# Designing a nanobody against a T9SS sorting domain protein

The target is a T9SS type A sorting domain-containing protein from Chitinophagaceae.

Target sequence: MINEVLVNPDPFTNAFTLEINCNQNLHAIVRLINAEDRIVKLFSWYLLKGANITSIEDISSTVGGKCRLDVINQDGTLLHTIDVTQSN

Starting nanobody, numbered sequentially along the chain: QVQLVESGGGLVQAGGSLRLSCAASGRTESLFLLGWFRQAQGKEREFVATITWINDFTYYTNSVKGRFTISRDDATNTVYLQMNSLKPEDTAIYYCAAVESNGNPVELIEGGFQYWGQGTQVTVSS

This is the structural model for those sequences.
């Protein structure tokens, strides 16, 4: 379903470009979880087959550090997860 | 132009149930998401649940999972929030919100939604 999830830059400061490549159309929830295990960004995104690209902006964190980006299917299944790093 | 009208709020004891309704009218054919937000006294408006307009994709904030169910009736352009096992901390004004599709991701915060109802009060007594 999900071929690839790319974040640029990594490390990021307060924004990054997110690219999700998928082999079929699907509705997803995308969430970014900071180093304190708090959801700091949460999106609903209808992904189209191929590349889906957006900017994720205004990402504030008092801690910086290792974050997790999750892509979740409509039945709640975790489809993909990556670690990304926030610089402070 | 989309109009949203909520109904079904009221006073209920803890452990009880309520069903909220959100009737959508106007140019509803381009809607992508309809959802529920709530705002407790002195707090910011927070996301509760969403459903896609064209299929049955649903998503819930963690604090309501297993207790609240969002559903849709295509025939009447109405979305429901069934709230079971209500707690005093569920007390809030509940708002229906909607957003049109433009191919971009929709952040599940107040600023991500275009159309809003006037709100309906839900009060859960302890």
């Amino acid at each position: 379903m999900i071929n690839e999830v790319l974040v640029n830059p990594d490390p990021f400061t307060n924004a990054f470009t997110l690219e999700i490549n998928c082999n079929q159309n699907l509705h997803a929830i995308v969430r970014l979880i900071n180093a304190e295990d708090r959801i700091v960004k949460l999106f609903s995104w209808y992904l189209l087959k191929g590349a889906n690209i957006t900017s994720i902006e205004d990402i504030s964190s008092t801690v910086g550090g290792k974050c997790r980006l999750d892509v979740i299917n409509q039945d709640g299944t975790l489809l993909h997860t990556i670690d990304v790093t926030q610089s402070n | 132009q989309v109009q949203l009208v909520e109904s079904g709020g009221g006073l209920v004891q803890a452990g009880g149930s309520l069903r909220l309704s959100c009737a959508a009218s106007g140019r509803t054919e381009s809607l992508f998401l309809l959802g529920w937000f709530r705002q407790a006294q002195g707090k910011e408006r927070e996301f509760v649940a969403t459903i896609t307009w064209i299929n049955d994709f649903t998503y819930y904030t963690n604090s309501v999972k297993g207790r609240f169910t969002i559903s849709r009736d295509d025939a009447t352009n109405t979305v429901y929030l069934q709230m079971n096992s209500l707690k005093p901390e569920d007390t809030a004004i509940y708002y229906c919100a909607a957003v049109e599709s433009n191919g971009n991701p929709v952040e599940l915060i107040e600023g991500g939604f275009q159309y809003w109802g006037q709100g309906t009060q839900v009060t859960v007594s302890s």

All structures and binding outcomes here are computed predictions, not measurements.

## 1. Is the E100P, S101K, N104G version predicted to bind better than the starting design?

Result: No, it is predicted to bind far more poorly. In the binder's CDR3, E100 and S101 have no lasting target contact, and N104 only grazes target W45. The variant cannot be placed reliably on the target. Proline restricts a backbone and glycine loosens it, so the loop's shape may be disturbed.

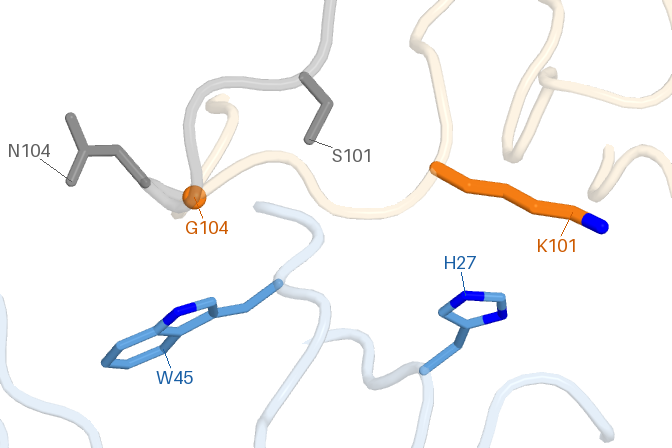
N104G and S101K with target H27 and W45; old side chains are gray, new ones orange and target residues blue. Throughout, dashed lines are the polar contacts of just the one model drawn; a bond that most other predictions lack is treated as absent in the text.

## 2. Does V106Y compromise predicted binding?

Result: Yes, severely. Binder V106, in CDR3, makes a backbone-to-backbone hydrogen bond with S44 on a target strand. With tyrosine, no dependable binding arrangement emerges. The large ring may prevent the backbones from pairing closely.

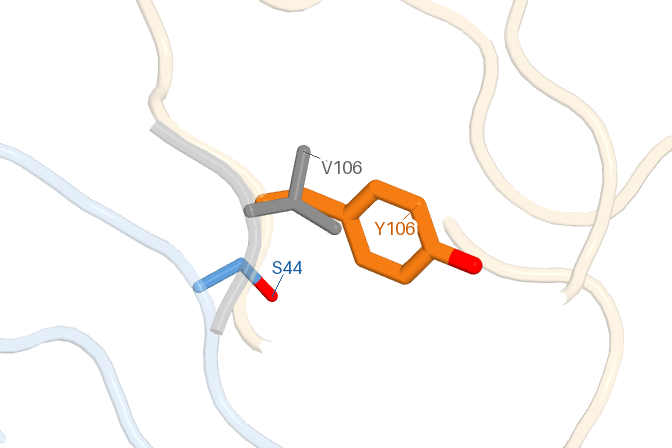
V106Y with target S44.

## 3. Are L34M, T52A and N104G likely to strengthen binding?

Result: Yes, predicted binding improves, and all three changes are kept. Binder position 34, in CDR1, stays off the target. In CDR2, A52 only brushes target H27, where threonine rested against it, and binder F57 loses target N73. G104 grazes target W45 as asparagine did. These contacts do not explain the gain, but N104G alone now seems an unlikely cause of design 1's setback.

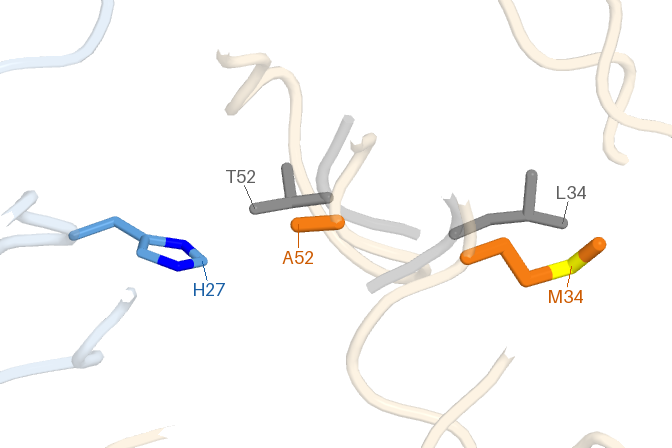
T52A and L34M with target H27.

## 4. Is the E29Y, N55T version predicted to bind better than the best design so far?

Result: Yes, it is the better predicted binder, and both changes carry forward. Binder position 29, in CDR1, has no persistent contact either way. In CDR2, N55 hydrogen-bonds to target H27, whereas T55 lightly touches H27 and Y46. Giving up a hydrogen bond is no obvious benefit, so the reason is unclear.

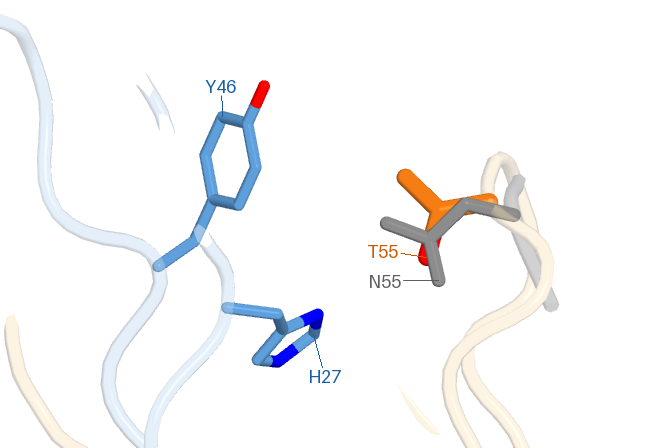
N55T with target H27 and Y46.

## 5. Do Y59R and V106L compromise predicted binding?

Result: Yes, severely. Binder Y59, in CDR2, lies against target I29, and V106 pairs with the backbone of target S44. The variant finds no convincing position on the target. Arginine's charge may suit the hydrophobic I29 poorly, or leucine may disturb the pairing.

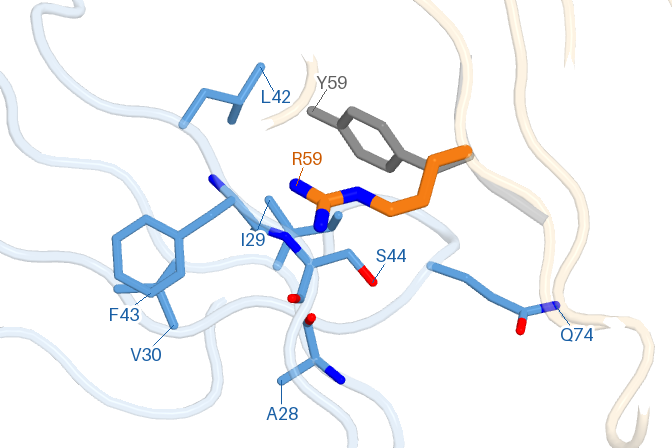
Y59R laid onto the earlier design's pose, with target I29, L42, F43, S44 and Q74.

## 6. Are F57Q and V106Q likely to strengthen binding?

Result: No, they are predicted to weaken it greatly. Binder F57, in CDR2, covers target H27, I29 and Q74. Glutamine adds hydrogen bonds to H27, including its backbone, but loses I29. Q106 keeps the backbone bond to target S44. Polar bonds may be a poor substitute for the ring's hydrophobic cover, though V106Q could also contribute.

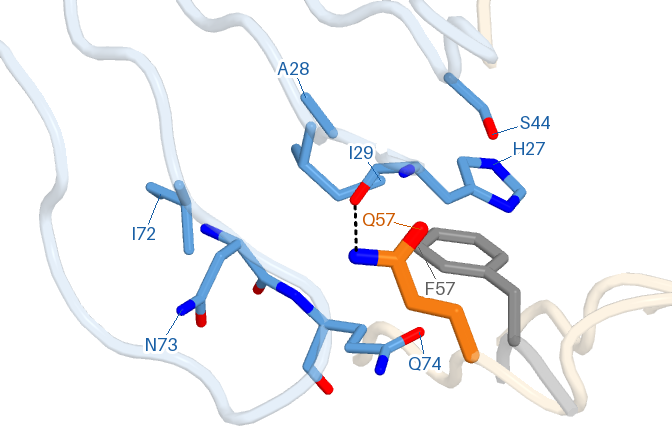
F57Q with target H27, A28, I29 and Q74.

## 7. Is the Y59I, G104V, L108I version predicted to bind better than the best design so far?

Result: No, it is a far poorer predicted binder. Binder I59 keeps target I29 and adds L42, V104 skims target S44 and W45, and I108 retains leucine's backbone bond and packing with target L42. However, the nanobody shifts: its F32 trades target Y46 for S44, and its F57 leaves target H27. Three side chains branching near the backbone may seat the loops differently.

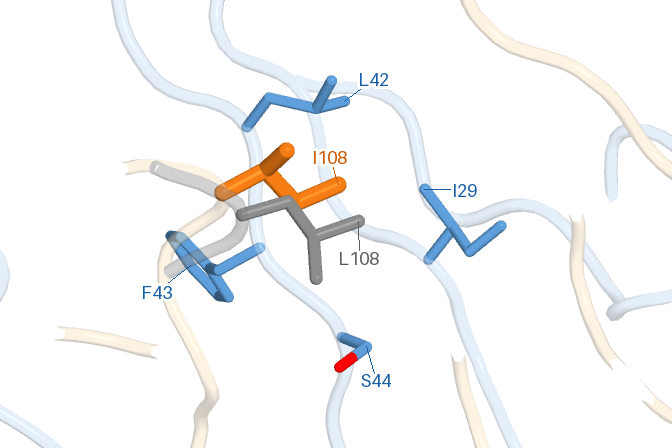
L108I with target I29, L42, F43 and S44.

## 8. Does T55I compromise predicted binding?

Result: Yes, it does. Binder T55 touches target H27 and Y46 lightly, while isoleucine presses against both, so more contact is not necessarily better. This spot, beside a histidine and a tyrosine, may prefer a smaller side chain able to hydrogen-bond.

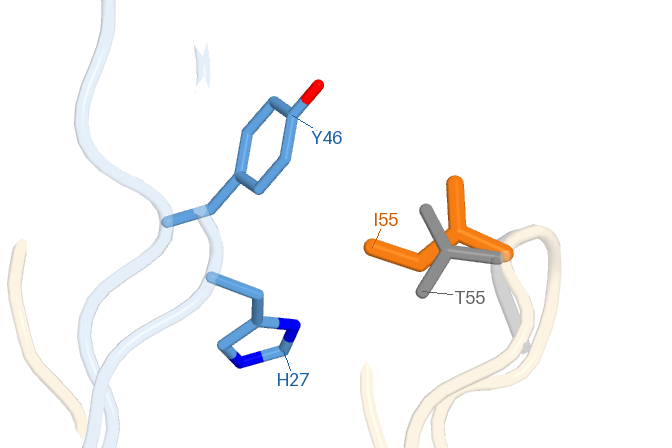
T55I with target H27 and Y46.

## 9. Are D56N, G104Y and P105K likely to strengthen binding?

Result: No, predicted binding is much weaker. Binder position 56, in CDR2, still just reaches target Q74. Y104 gains packing and a backbone bond with target Y46, and K105 meets target F43, W45 and T54 as proline did. The contacts do not reveal the problem, although flexible, charged lysine may suit this aromatic patch less than rigid proline.

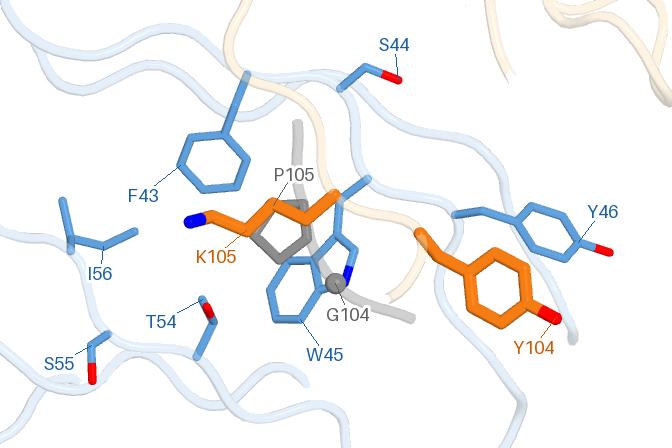
P105K and G104Y with target F43, W45, Y46 and T54.

## 10. Is the F57Y, T58D, E107D version predicted to bind better than the best design so far?

Result: No, it is predicted to bind far worse. Binder Y57 keeps phenylalanine's partners, and position 58 still skims target Q74. In CDR3, E107 forms a salt bridge with target K41, whereas D107 lies against target F43 without that bridge. Aspartate is probably too short to reach, though the other changes may share responsibility.

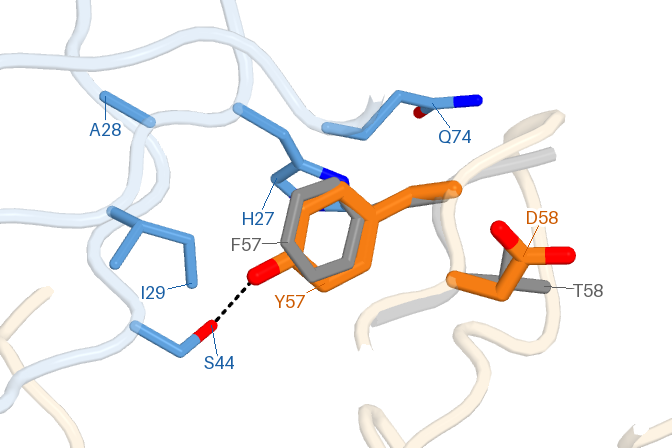
F57Y and T58D with target H27, I29 and Q74.

## 11. Does L33E compromise predicted binding?

Result: No, it is a predicted improvement and is kept. Binder L33, in CDR1, only brushes target H27 and S44, while glutamate hydrogen-bonds to S44. Binder L108 also settles against S44, and binder T55 against target Y46. A carboxylate complements serine's hydroxyl as leucine cannot, which plausibly explains the gain.

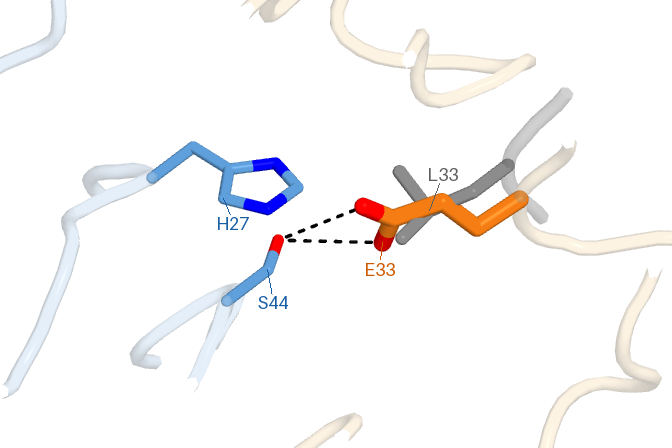
L33E with target H27 and S44.

## 12. Is N102R likely to strengthen binding?

Result: No, it is probably neutral, and is not kept. Neither asparagine nor arginine at this binder CDR3 position holds a contact with the target, so the added charge appears to have no partner.

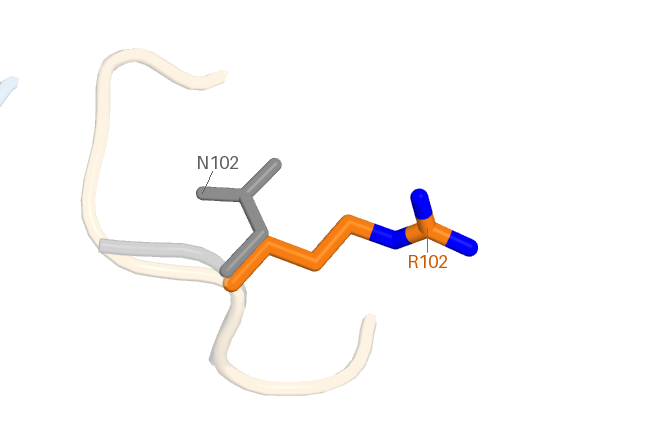
N102R, with no target residue close enough to draw.

## 13. Is the Q114D version predicted to bind better than the best design so far?

Result: No, they are predicted to be on par, and Q114 stays. This binder residue, late in CDR3, does not engage the target before or after, which probably explains why a negative charge matters little.

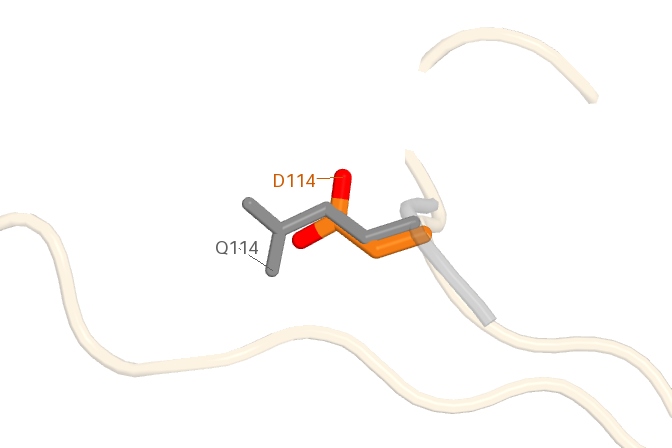
Q114D, with no target residue close enough to draw.

## 14. Do T55S, P105W and L108N compromise predicted binding?

Result: Yes, severely. In the best design so far, binder T55 hydrogen-bonds to target H27, P105 nestles against target F43, W45 and T54, and L108 lies along target L42, F43 and S44. The variant has no reliable bound arrangement. Tryptophan may crowd proline's site, and asparagine removes leucine's hydrophobic surface, but the effects cannot be separated.

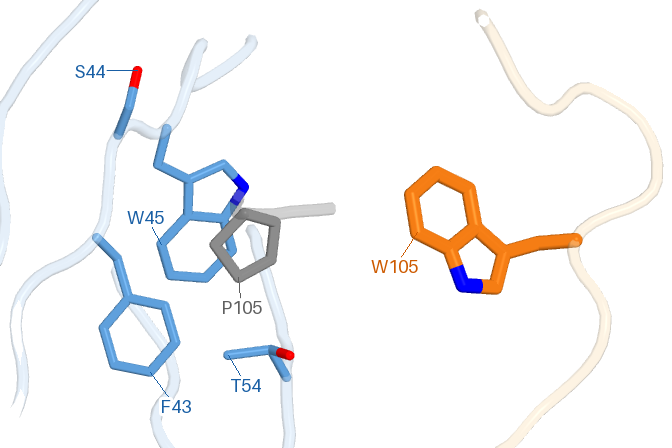
P105W laid onto the earlier design's pose, with target F43, S44, W45 and T54.

## 15. Are E33N and V106I likely to strengthen binding?

Result: No, they probably weaken it. Binder N33 only grazes target S44, losing glutamate's hydrogen bond. I106 keeps its backbone bond to S44, but binder L108 loses contact with that serine. This undoes interactions gained with L33E, suggesting that glutamate's reach or charge matters, although V106I may contribute.

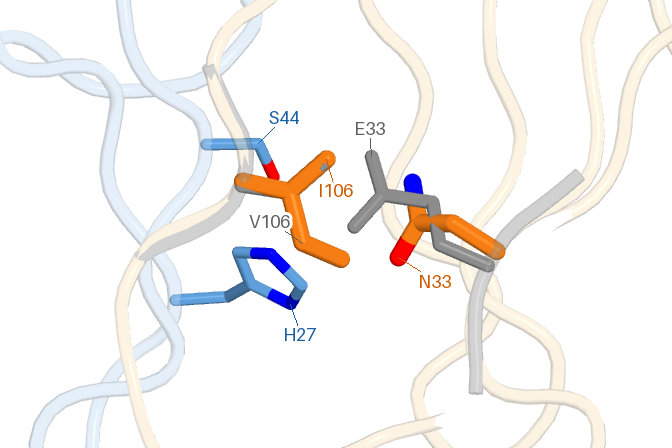
V106I and E33N with target H27 and S44.

## 16. Is the T55L, E107V version predicted to bind better than the best design so far?

Result: No, it is a much poorer predicted binder. Binder L55 keeps target Y46 but loses the hydrogen bond and packing with H27. V107 gives up the salt bridge to target K41 and only skims target L42 and F43. Both changes remove polar interactions that a hydrocarbon side chain cannot make, a likely reason for the decline.

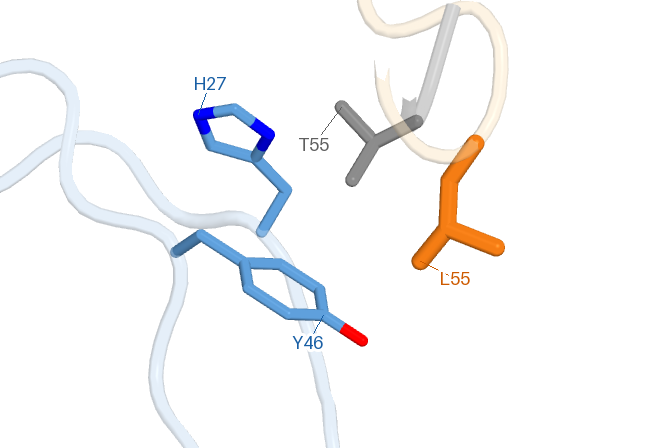
T55L with target H27 and Y46.

## 17. Do F32Y, T55D and E110P compromise predicted binding?

Result: No, predicted binding roughly matches the best design so far, and the changes are not kept. Binder F32, in CDR1, rests on target H27 and Y46, while Y32 holds neither. D55 preserves the hydrogen bond to H27 but leaves Y46, which binder I54 now meets, perhaps compensating. Binder position 110 stays off the target.

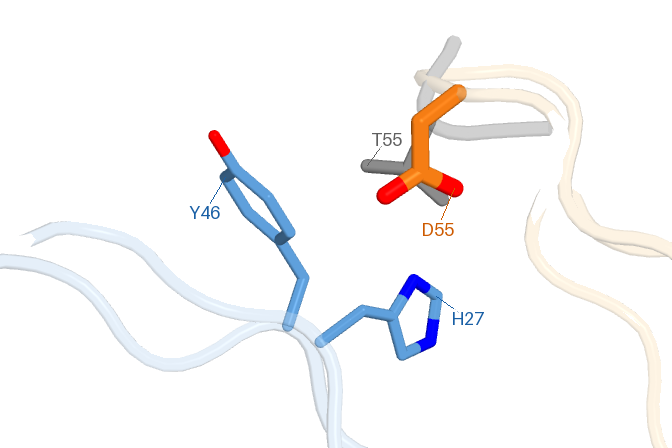
T55D with target H27 and Y46.

## What does this target want from a binder?

The best design overall is design 11, which combines E29Y, L33E, L34M, T52A, N55T and N104G. It has a confidently modelled interface and is predicted to bind far better than the start.

Final sequence: QVQLVESGGGLVQAGGSLRLSCAASGRTYSLFEMGWFRQAQGKEREFVATIAWITDFTYYTNSVKGRFTISRDDATNTVYLQMNSLKPEDTAIYYCAAVESNGGPVELIEGGFQYWGQGTQVTVSS

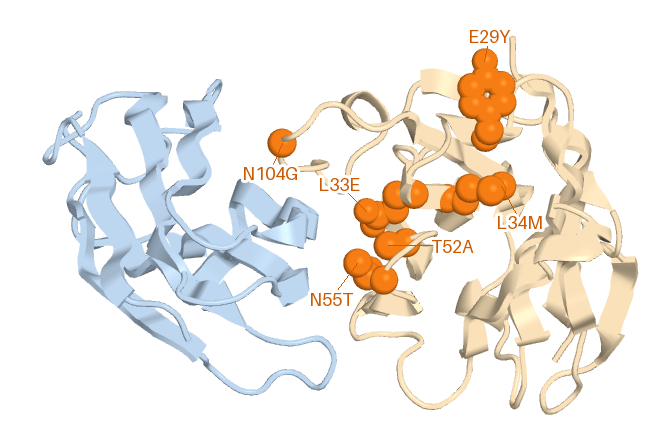
The final complex, with the target pale blue, the binder pale orange and side chains that differ from the start as orange spheres.

The predictions favor a CDR3 that runs along the target strand, with binder V106 and L108 bonding backbone to backbone with target S44 and L42. Around that pairing they favor compact proline at binder position 105 against target F43, W45 and T54, hydrophobic leucine at 108, and glutamate at 107, long enough to reach target K41. Every design replacing V106 fares worse, though only tyrosine is tested alone.

In CDR1 and CDR2, they favor glutamate at binder position 33 to bond with target S44, and a small polar residue at 55 beside target H27. Aromatic F57 and Y59 cover target I29 and its neighbors, although the evidence for keeping them comes from combined changes. Binder F32 contacts target H27 and Y46 but seems more replaceable.

The predictions argue against a bulky ring at binder position 106, larger hydrophobic residues at 55, and shortening or neutralizing E107. Adding charge at 102 or 114 brings no predicted benefit, and extra contacts alone do not ensure better predicted binding.